# Designing a nanobody against a MazG catalytic core domain

The target is the NTP pyrophosphohydrolase MazG putative catalytic core domain-containing protein from a Gammaproteobacteria bacterium.

Target sequence: MTFAKEWKTVQAKIHKNAVDRGFWDNERNEGELIALIHSELSEGLEALRKDLDDDKVPEFKGIEAELADAVIRIMDYAEGYNYRVVEAIEAKMAMNKTRERMHGKKF

Starting nanobody, numbered sequentially along the chain: QVQLVESGGGLVQAGGSLRLSCAASRRTDDILRMAWFRQAPGKEREFVAKINIYTSHATYGDSVKGRFTISRDNAEYLVYLQMDSLKPEDTAVYYCAAEVLDENADNPYIEMYWGQGTQVTVSS

Predicted starting complex, target first:
């Protein structure tokens, strides 16, 4: 199974759980969804400032849990709007590999 | 397994309209999206439209955006493709597809199921 196939499977499971919990019962606002992703990253910053462990999964640092929450929100958002995030990740990875070889060599 | 049955294909004049239907049978698994693809003679299969079954959010291929509308009927697990302002370039076999999360497998994964196709011919 390819990376993209595994990512899409996890993404679908995350979205199904969000749907089952009622988060998609009404039309969503994309700006709100973006803001909620930002809020998870802000919680991660706070965890770093205070060196916190996660309250619900204490074997992880707070920053690790909040990064996971941000990724979960990204995957749910992408599935709900049919965005091709994993395909874009793979394309960006290929582009960045080429760019790194040429980085700082303009002129 | 999911079986898909398309209907509504035929011959139509340029500028006209057609409506395709796709019915999904044995919906015992999670259908995530349903979609339409098309294949013209000598060309590769082209994405036309898809709809997220949970949210009803629709996405369209560039060549049909603004002219085609995908929709669903919640009560019947039916998906429609309304094709307006048809052009000769729209001539193709149209296939219904379903993206299904197969939770019955030892290693759950997303699988695509395909219908048999229905011919759409747009005369100039």
């Amino acid at each position: 199974m390819t990376f993209a196939k595994e990512w899409k499977t996890v993404q679908a499971k995350i979205h199904k759980n969000a749907v089952d919990r009622g988060f998609w019962d009404n039309e969503r606002n994309e700006g709100e969804l973006i803001a909620l992703i930002h809020s998870e990253l802000s919680e991660g910053l706070e965890a770093l400032r205070k060196d916190l462990d996660d309250d619900k999964v204490p074997e992880f640092k707070g920053i690790e849990a909040e990064l996971a929450d941000a990724v979960i929100r990204i995957m749910d958002y992408a599935e709900g709007y049919n965005y091709r995030v994993v395909e874009a990740i793979e394309a960006k990875m290929a582009m960045n590999k080429t760019r790194e070889r040429m980085h700082g060599k303009k002129f | 397994q999911v079986q898909l049955v398309e209907s509504g294909g035929g011959l139509v004049q340029a500028g006209g309209s057609l409506r395709l239907s796709c019915a999904a049978s044995r919906r015992t698994d999670d259908i995530l999206r349903m979609a339409w693809f098309r294949q013209a003679p000598g060309k590769e299969r082209e994405f036309v439209a898809k709809i997220n079954i949970y949210t009803s959010h629709a996405t369209y291929g560039d060549s049909v955006k603004g002219r085609f509308t995908i929709s669903r009927d919640n009560a019947e697990y039916l998906v429609y493709l309304q094709m307006d302002s048809l052009k000769p370039e729209d001539t193709a076999v149209y296939y219904c597809a379903a993206e299904v999360l197969d939770e019955n497998a030892d290693n759950p994964y997303i699988e695509m199921y395909w219908g048999q196709g229905t011919q759409v011919t747009v005369s100039s």

All structures here are computed rather than measured, so every effect on binding is a prediction.

## CDR1 and CDR2 side chains

Trial 1 makes the edit D29N in CDR1 of the starting design, which serves as the baseline. D29 has no consistent contact with the target. The edit is predicted to be neutral. N29 only grazes the target's K16, so the position probably lies too far out for its charge to matter much. The baseline keeps D29.

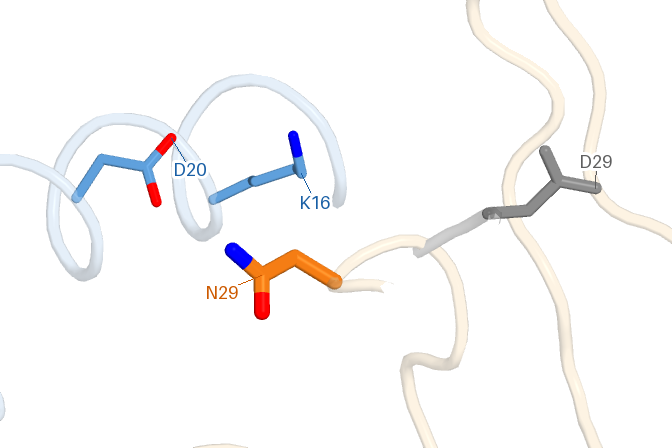
D29N near target K16 and D20, with the old binder laid onto the new pose and the old side chain in gray, the new one in orange and target residues in blue. Here and below, any dashes link polar atoms that lie close in one sampled model; only those that persist from model to model count as bonds in the text.

Trial 2 combines Y54V+T59P in CDR2. In the baseline, Y54 rests against the target's V19 and T59 hydrogen-bonds to its N82. The variant is predicted to bind worse and is set aside. It has no reliable pose from which to read contacts. Valine has less reach than tyrosine, while proline lacks a hydroxyl and constrains the backbone, so either edit could be responsible.

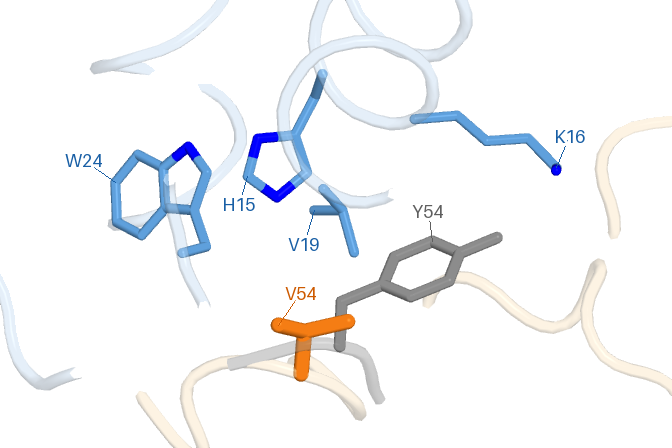
Y54V with target H15, K16, V19 and W24.

Trial 3 tests T55N. This CDR2 threonine packs against the target's W24 and G80 and hydrogen-bonds to the G80 backbone. The edit is predicted to weaken binding, so T55 stays. The new pose is uncertain, but threonine's compact pairing of a methyl and a hydroxyl may suit a spot that offers both an aromatic ring and a polar backbone. Asparagine can hydrogen-bond but has no methyl to pack.

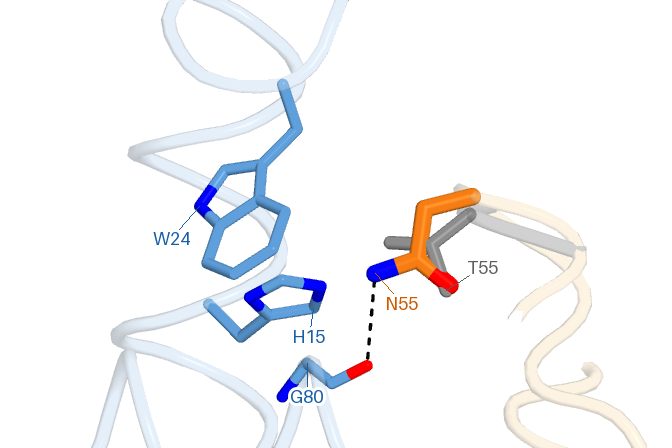
T55N with target H15, W24 and G80.

Trial 4 returns to CDR1 with L32Y, replacing a leucine that sits against A12 on a target helix. The edit is predicted to be deleterious and is not kept. The variant cannot be placed with confidence, so contacts do not explain the result. One possibility is that the larger ring is hard to accommodate with the rest of this binder as it stands.

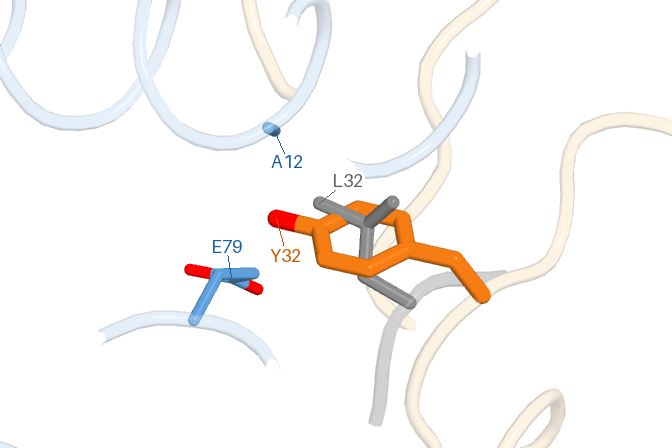
L32Y with target A12 and E79.

Trial 5 pairs T55E+I110R. T55 is the CDR2 contact with target W24 and G80, and I110, in CDR3, lies against the helical target residues K8 and T9. The pair is predicted to weaken binding greatly and is discarded. No dependable pose emerges. Both edits put a long, charged side chain where a compact one had packed, and the arginine could also be repelled by the target's nearby lysines, but their effects cannot be separated.

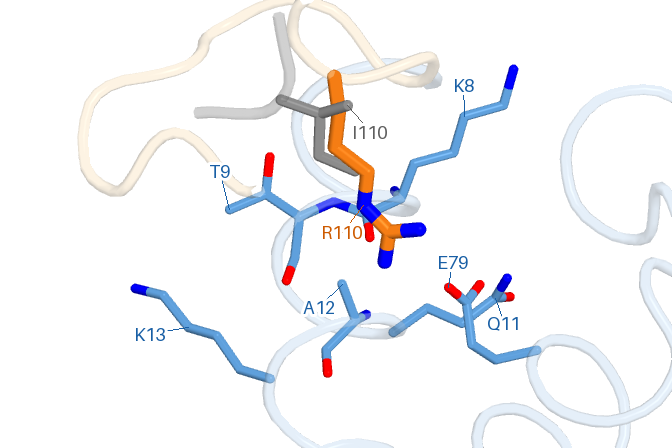
I110R, with the variant laid onto the earlier design's pose, near target K8, T9, Q11, A12, K13 and E79.

Trial 6 introduces H57R in CDR2. H57 packs on the target's Y81 and hydrogen-bonds to that residue's backbone, while its own backbone bonds to target N82. With arginine, the binder is predicted to bind worse, and the baseline is unchanged. The pose is unresolved. A long, flexible, positively charged side chain may fit poorly beside Y81 or disturb the neighboring backbone contact.

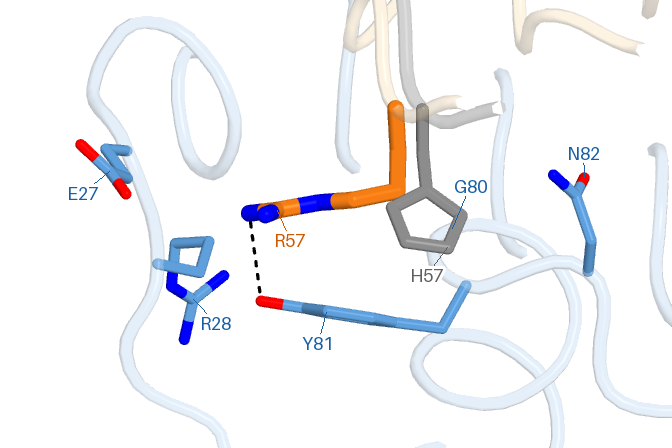
H57R with target E27, R28, G80, Y81 and N82.

## The surface around target E79 and the N-terminal helix

Trial 7 makes N52S+L101Q. N52, in CDR2, hydrogen-bonds to the backbone of the target's E79, and L101, in CDR3, just brushes its T9 and K13. The combination is predicted to be strongly deleterious and is dropped. Without a trustworthy pose, the cause is open: serine may be too short to reach E79, or glutamine may remove a useful hydrophobic surface from CDR3.

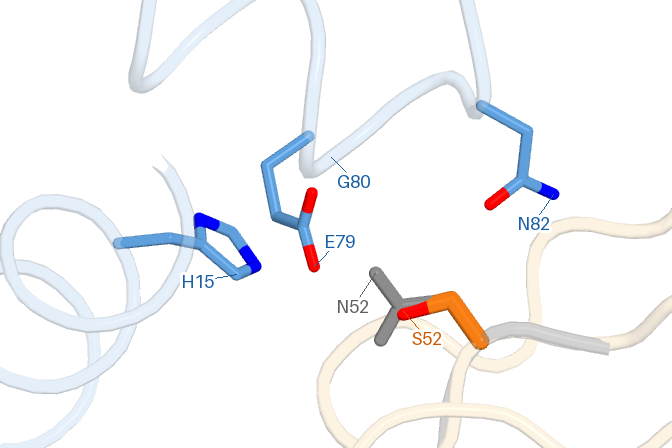
N52S, with the variant laid onto the earlier design's pose, near target H15, E79, G80 and N82.

Trial 8 tests R33S+Y109F. R33, in CDR1, forms a salt bridge with target E79, and Y109, in CDR3, packs on target M1 and K5. Predicted binding is about the same, so the baseline stands. S33 makes no lasting contact, F109 retains only M1, and the binder's E99 now lies near the like-charged E79. Meanwhile, the binder's N52 gains a hydrogen bond to target H15, and its T59 packs on target N82. These gains may offset the losses, which suggests that the salt bridge is not indispensable.

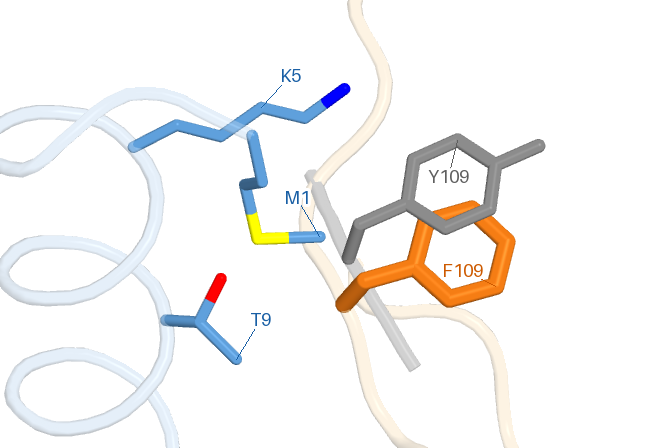
Y109F with target M1, K5 and T9.

Trial 9 combines N52E+Y109F, changing the asparagine that bonds to the target's E79 backbone and the tyrosine that rests on its M1 and K5. This variant is predicted to bind worse and is not carried forward. Its placement is uncertain. Y109F was tolerated alongside R33S, so suspicion falls on E52, which would bring a negative charge toward E79 and cannot donate a hydrogen bond when ionized. The trial does not isolate that edit, however.

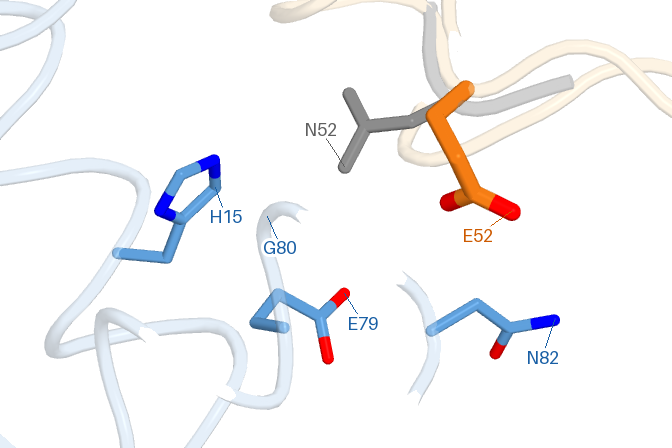
N52E with target H15, E79, G80 and N82.

Trial 10 makes N52Q+Y109T, again replacing the CDR2 contact with the target's E79 backbone and the CDR3 contact with its M1 and K5. The pair is predicted to strengthen binding and becomes the new baseline. Q52 hydrogen-bonds to E79 and packs on target N82. T109 touches only M1, and the binder's E111 gains a salt bridge with K5. Glutamine offers glutamate's reach with a neutral amide that can donate hydrogen bonds, and the smaller threonine may clear room for E111. Both explanations are plausible, and neither edit can take the credit alone.

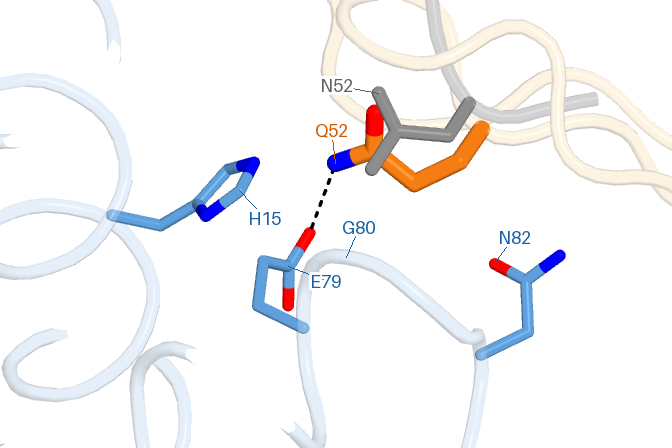
N52Q with target H15, E79, G80 and N82.

## CDR1 opposite target A12

Trial 11 applies L32Y to the baseline that now contains Q52 and T109. The leucine still packs on target A12. Here the edit is predicted to be beneficial, and it joins the baseline. Y32 lies against both A12 and E79 of the target. In CDR3, L101 now packs on target A12 and K13, and I110 extends its contact to K5. The ring seems to span the surface between two helical segments and help CDR3 settle. Since the same edit was predicted to be deleterious in trial 4, its value apparently depends on the changes at position 52, position 109 or both.

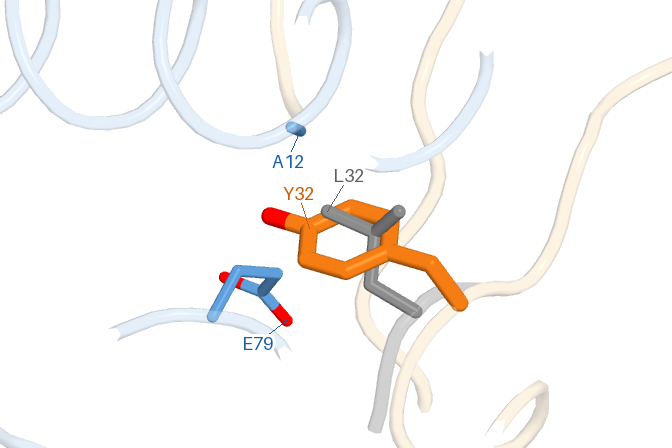
L32Y with target A12 and E79.

Trial 12 follows with Y32D, exchanging the ring that packs on target A12 and E79 for a short acid. The variant is predicted to bind far worse, and Y32 is retained. D32 loses that packing and sits close to the negative charge of E79. Elsewhere, the binder's D30 loses a salt bridge with target K16, I110 leaves K5, and Q52 packs on G80 instead of N82, although T109 picks up contact with M1. Repulsion and lost packing together probably unsettle the wider interface.

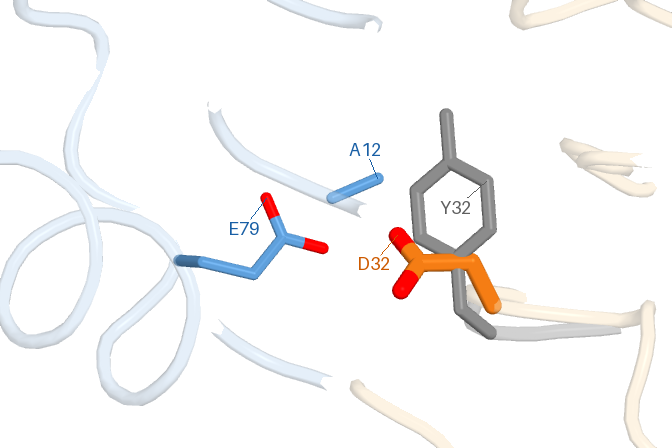
Y32D with target A12 and E79.

## Positions across the three loops

Trial 13 combines D29N+H57V. D29 has no stable partner, while H57 packs on target Y81 and bonds through its backbone to target N82. The pair is predicted to leave binding essentially unchanged and is not adopted. N29 again skims target K16, and V57 preserves both the packing and the backbone bond. The binder's D30 loses its salt bridge with K16, while Q52 gains contact with target G80. Taken with H57R, this suggests that position 57 needs a modestly sized packing side chain rather than histidine in particular.

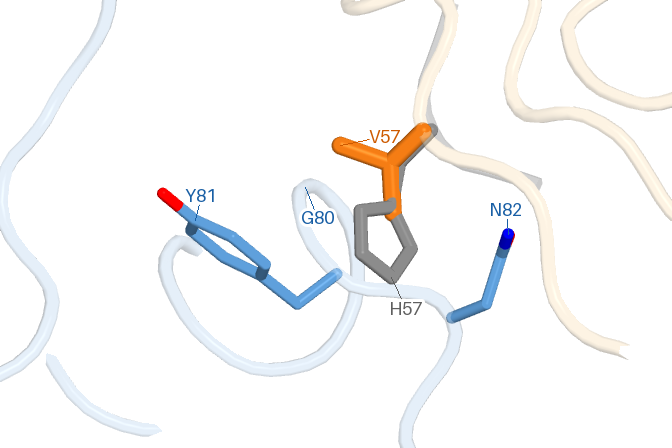
H57V with target G80, Y81 and N82.

Trial 14 tests A105S at a CDR3 position that makes no regular contact with the target. The edit is predicted to be neutral, and A105 remains. Serine finds no partner either, so its added hydroxyl probably just faces solvent.

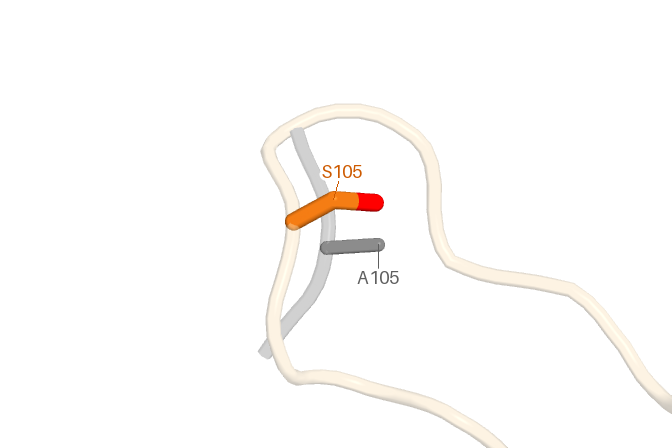
A105S, with no target residue close enough to be drawn.

Trial 15 makes Q52S+P108Q. Q52 hydrogen-bonds to target E79 and packs on N82, while P108, in CDR3, rests against target K13. The edits are predicted to weaken binding sharply and are rejected. No convincing pose is found. Serine gives up glutamine's reach, and removing proline may loosen CDR3. Both variants containing S52 are predicted to bind far worse than their baselines, but each carries a second edit, so the case against serine is circumstantial.

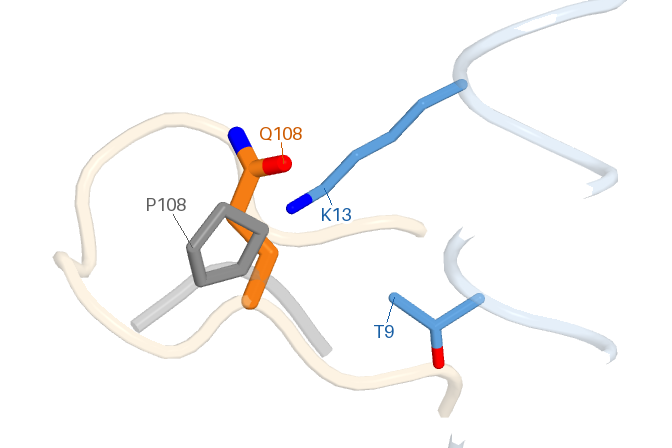
P108Q with target T9 and K13.

Trial 16 introduces D30S in CDR1, where the aspartate packs against target K16 and forms a salt bridge with it. The predicted effect is neutral, so the baseline keeps D30. S30 holds no steady contact, and the binder's P108 loses its packing on target K13. The salt bridge may be worth little because water competes for both charges, and because the binder's E103 also pairs with K16 in the baseline.

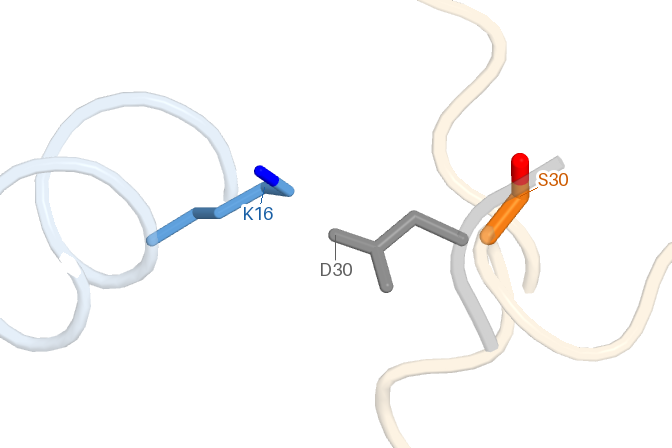
D30S with target K16.

## What the target wants from a binder

The best design carries L32Y+N52Q+Y109T. It is predicted to bind far better than the starting nanobody, and its interface is modeled with moderate confidence.

Final nanobody: QVQLVESGGGLVQAGGSLRLSCAASRRTDDIYRMAWFRQAPGKEREFVAKIQIYTSHATYGDSVKGRFTISRDNAEYLVYLQMDSLKPEDTAVYYCAAEVLDENADNPTIEMYWGQGTQVTVSS

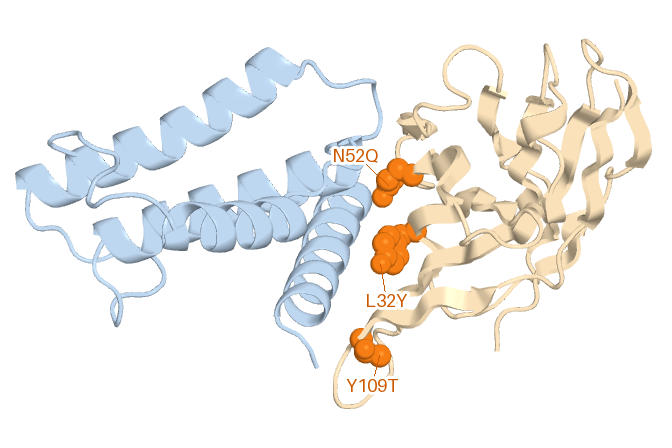
The whole final complex, with the target in pale blue, the binder in pale orange and the side chains that differ from the start as orange spheres.

The predictions favor close packing and uncharged hydrogen-bond donors around the target's A12 and its E79 to N82 stretch. At binder position 52, they favor glutamine, which reaches both E79 and N82. At position 32, they favor a tyrosine spanning A12 and E79, but only once Q52 and T109 are present. The rest of CDR2 is best served by threonine at 55 against target W24 and G80, and by a modest side chain such as histidine or valine at 57 against Y81. Y54, which covers target H15, K16 and V19, and T59, which bonds to N82, are worth keeping, though they were only changed together.

Along the target's lysine-rich N-terminal helix, the favored design packs with the nonpolar L101, P108 and I110. It has a small residue at 109 and pairs E111 with target K5 and E103 with K16. None of these CDR3 contributions was tested alone. Binder positions 29, 30 and 105 tolerate the small polar replacements tried, and a salt bridge is not necessarily important: those made by D30 and R33 were each lost, the latter alongside Y109F, with little predicted change.

The predictions argue against an acid near target E79, clearly at binder position 32 and probably at 52. They also disfavor asparagine at 55 and arginine at 57 and, on the weaker evidence of paired edits, serine at 52, charged residues at 55 or 110, and glutamine at 101 or 108.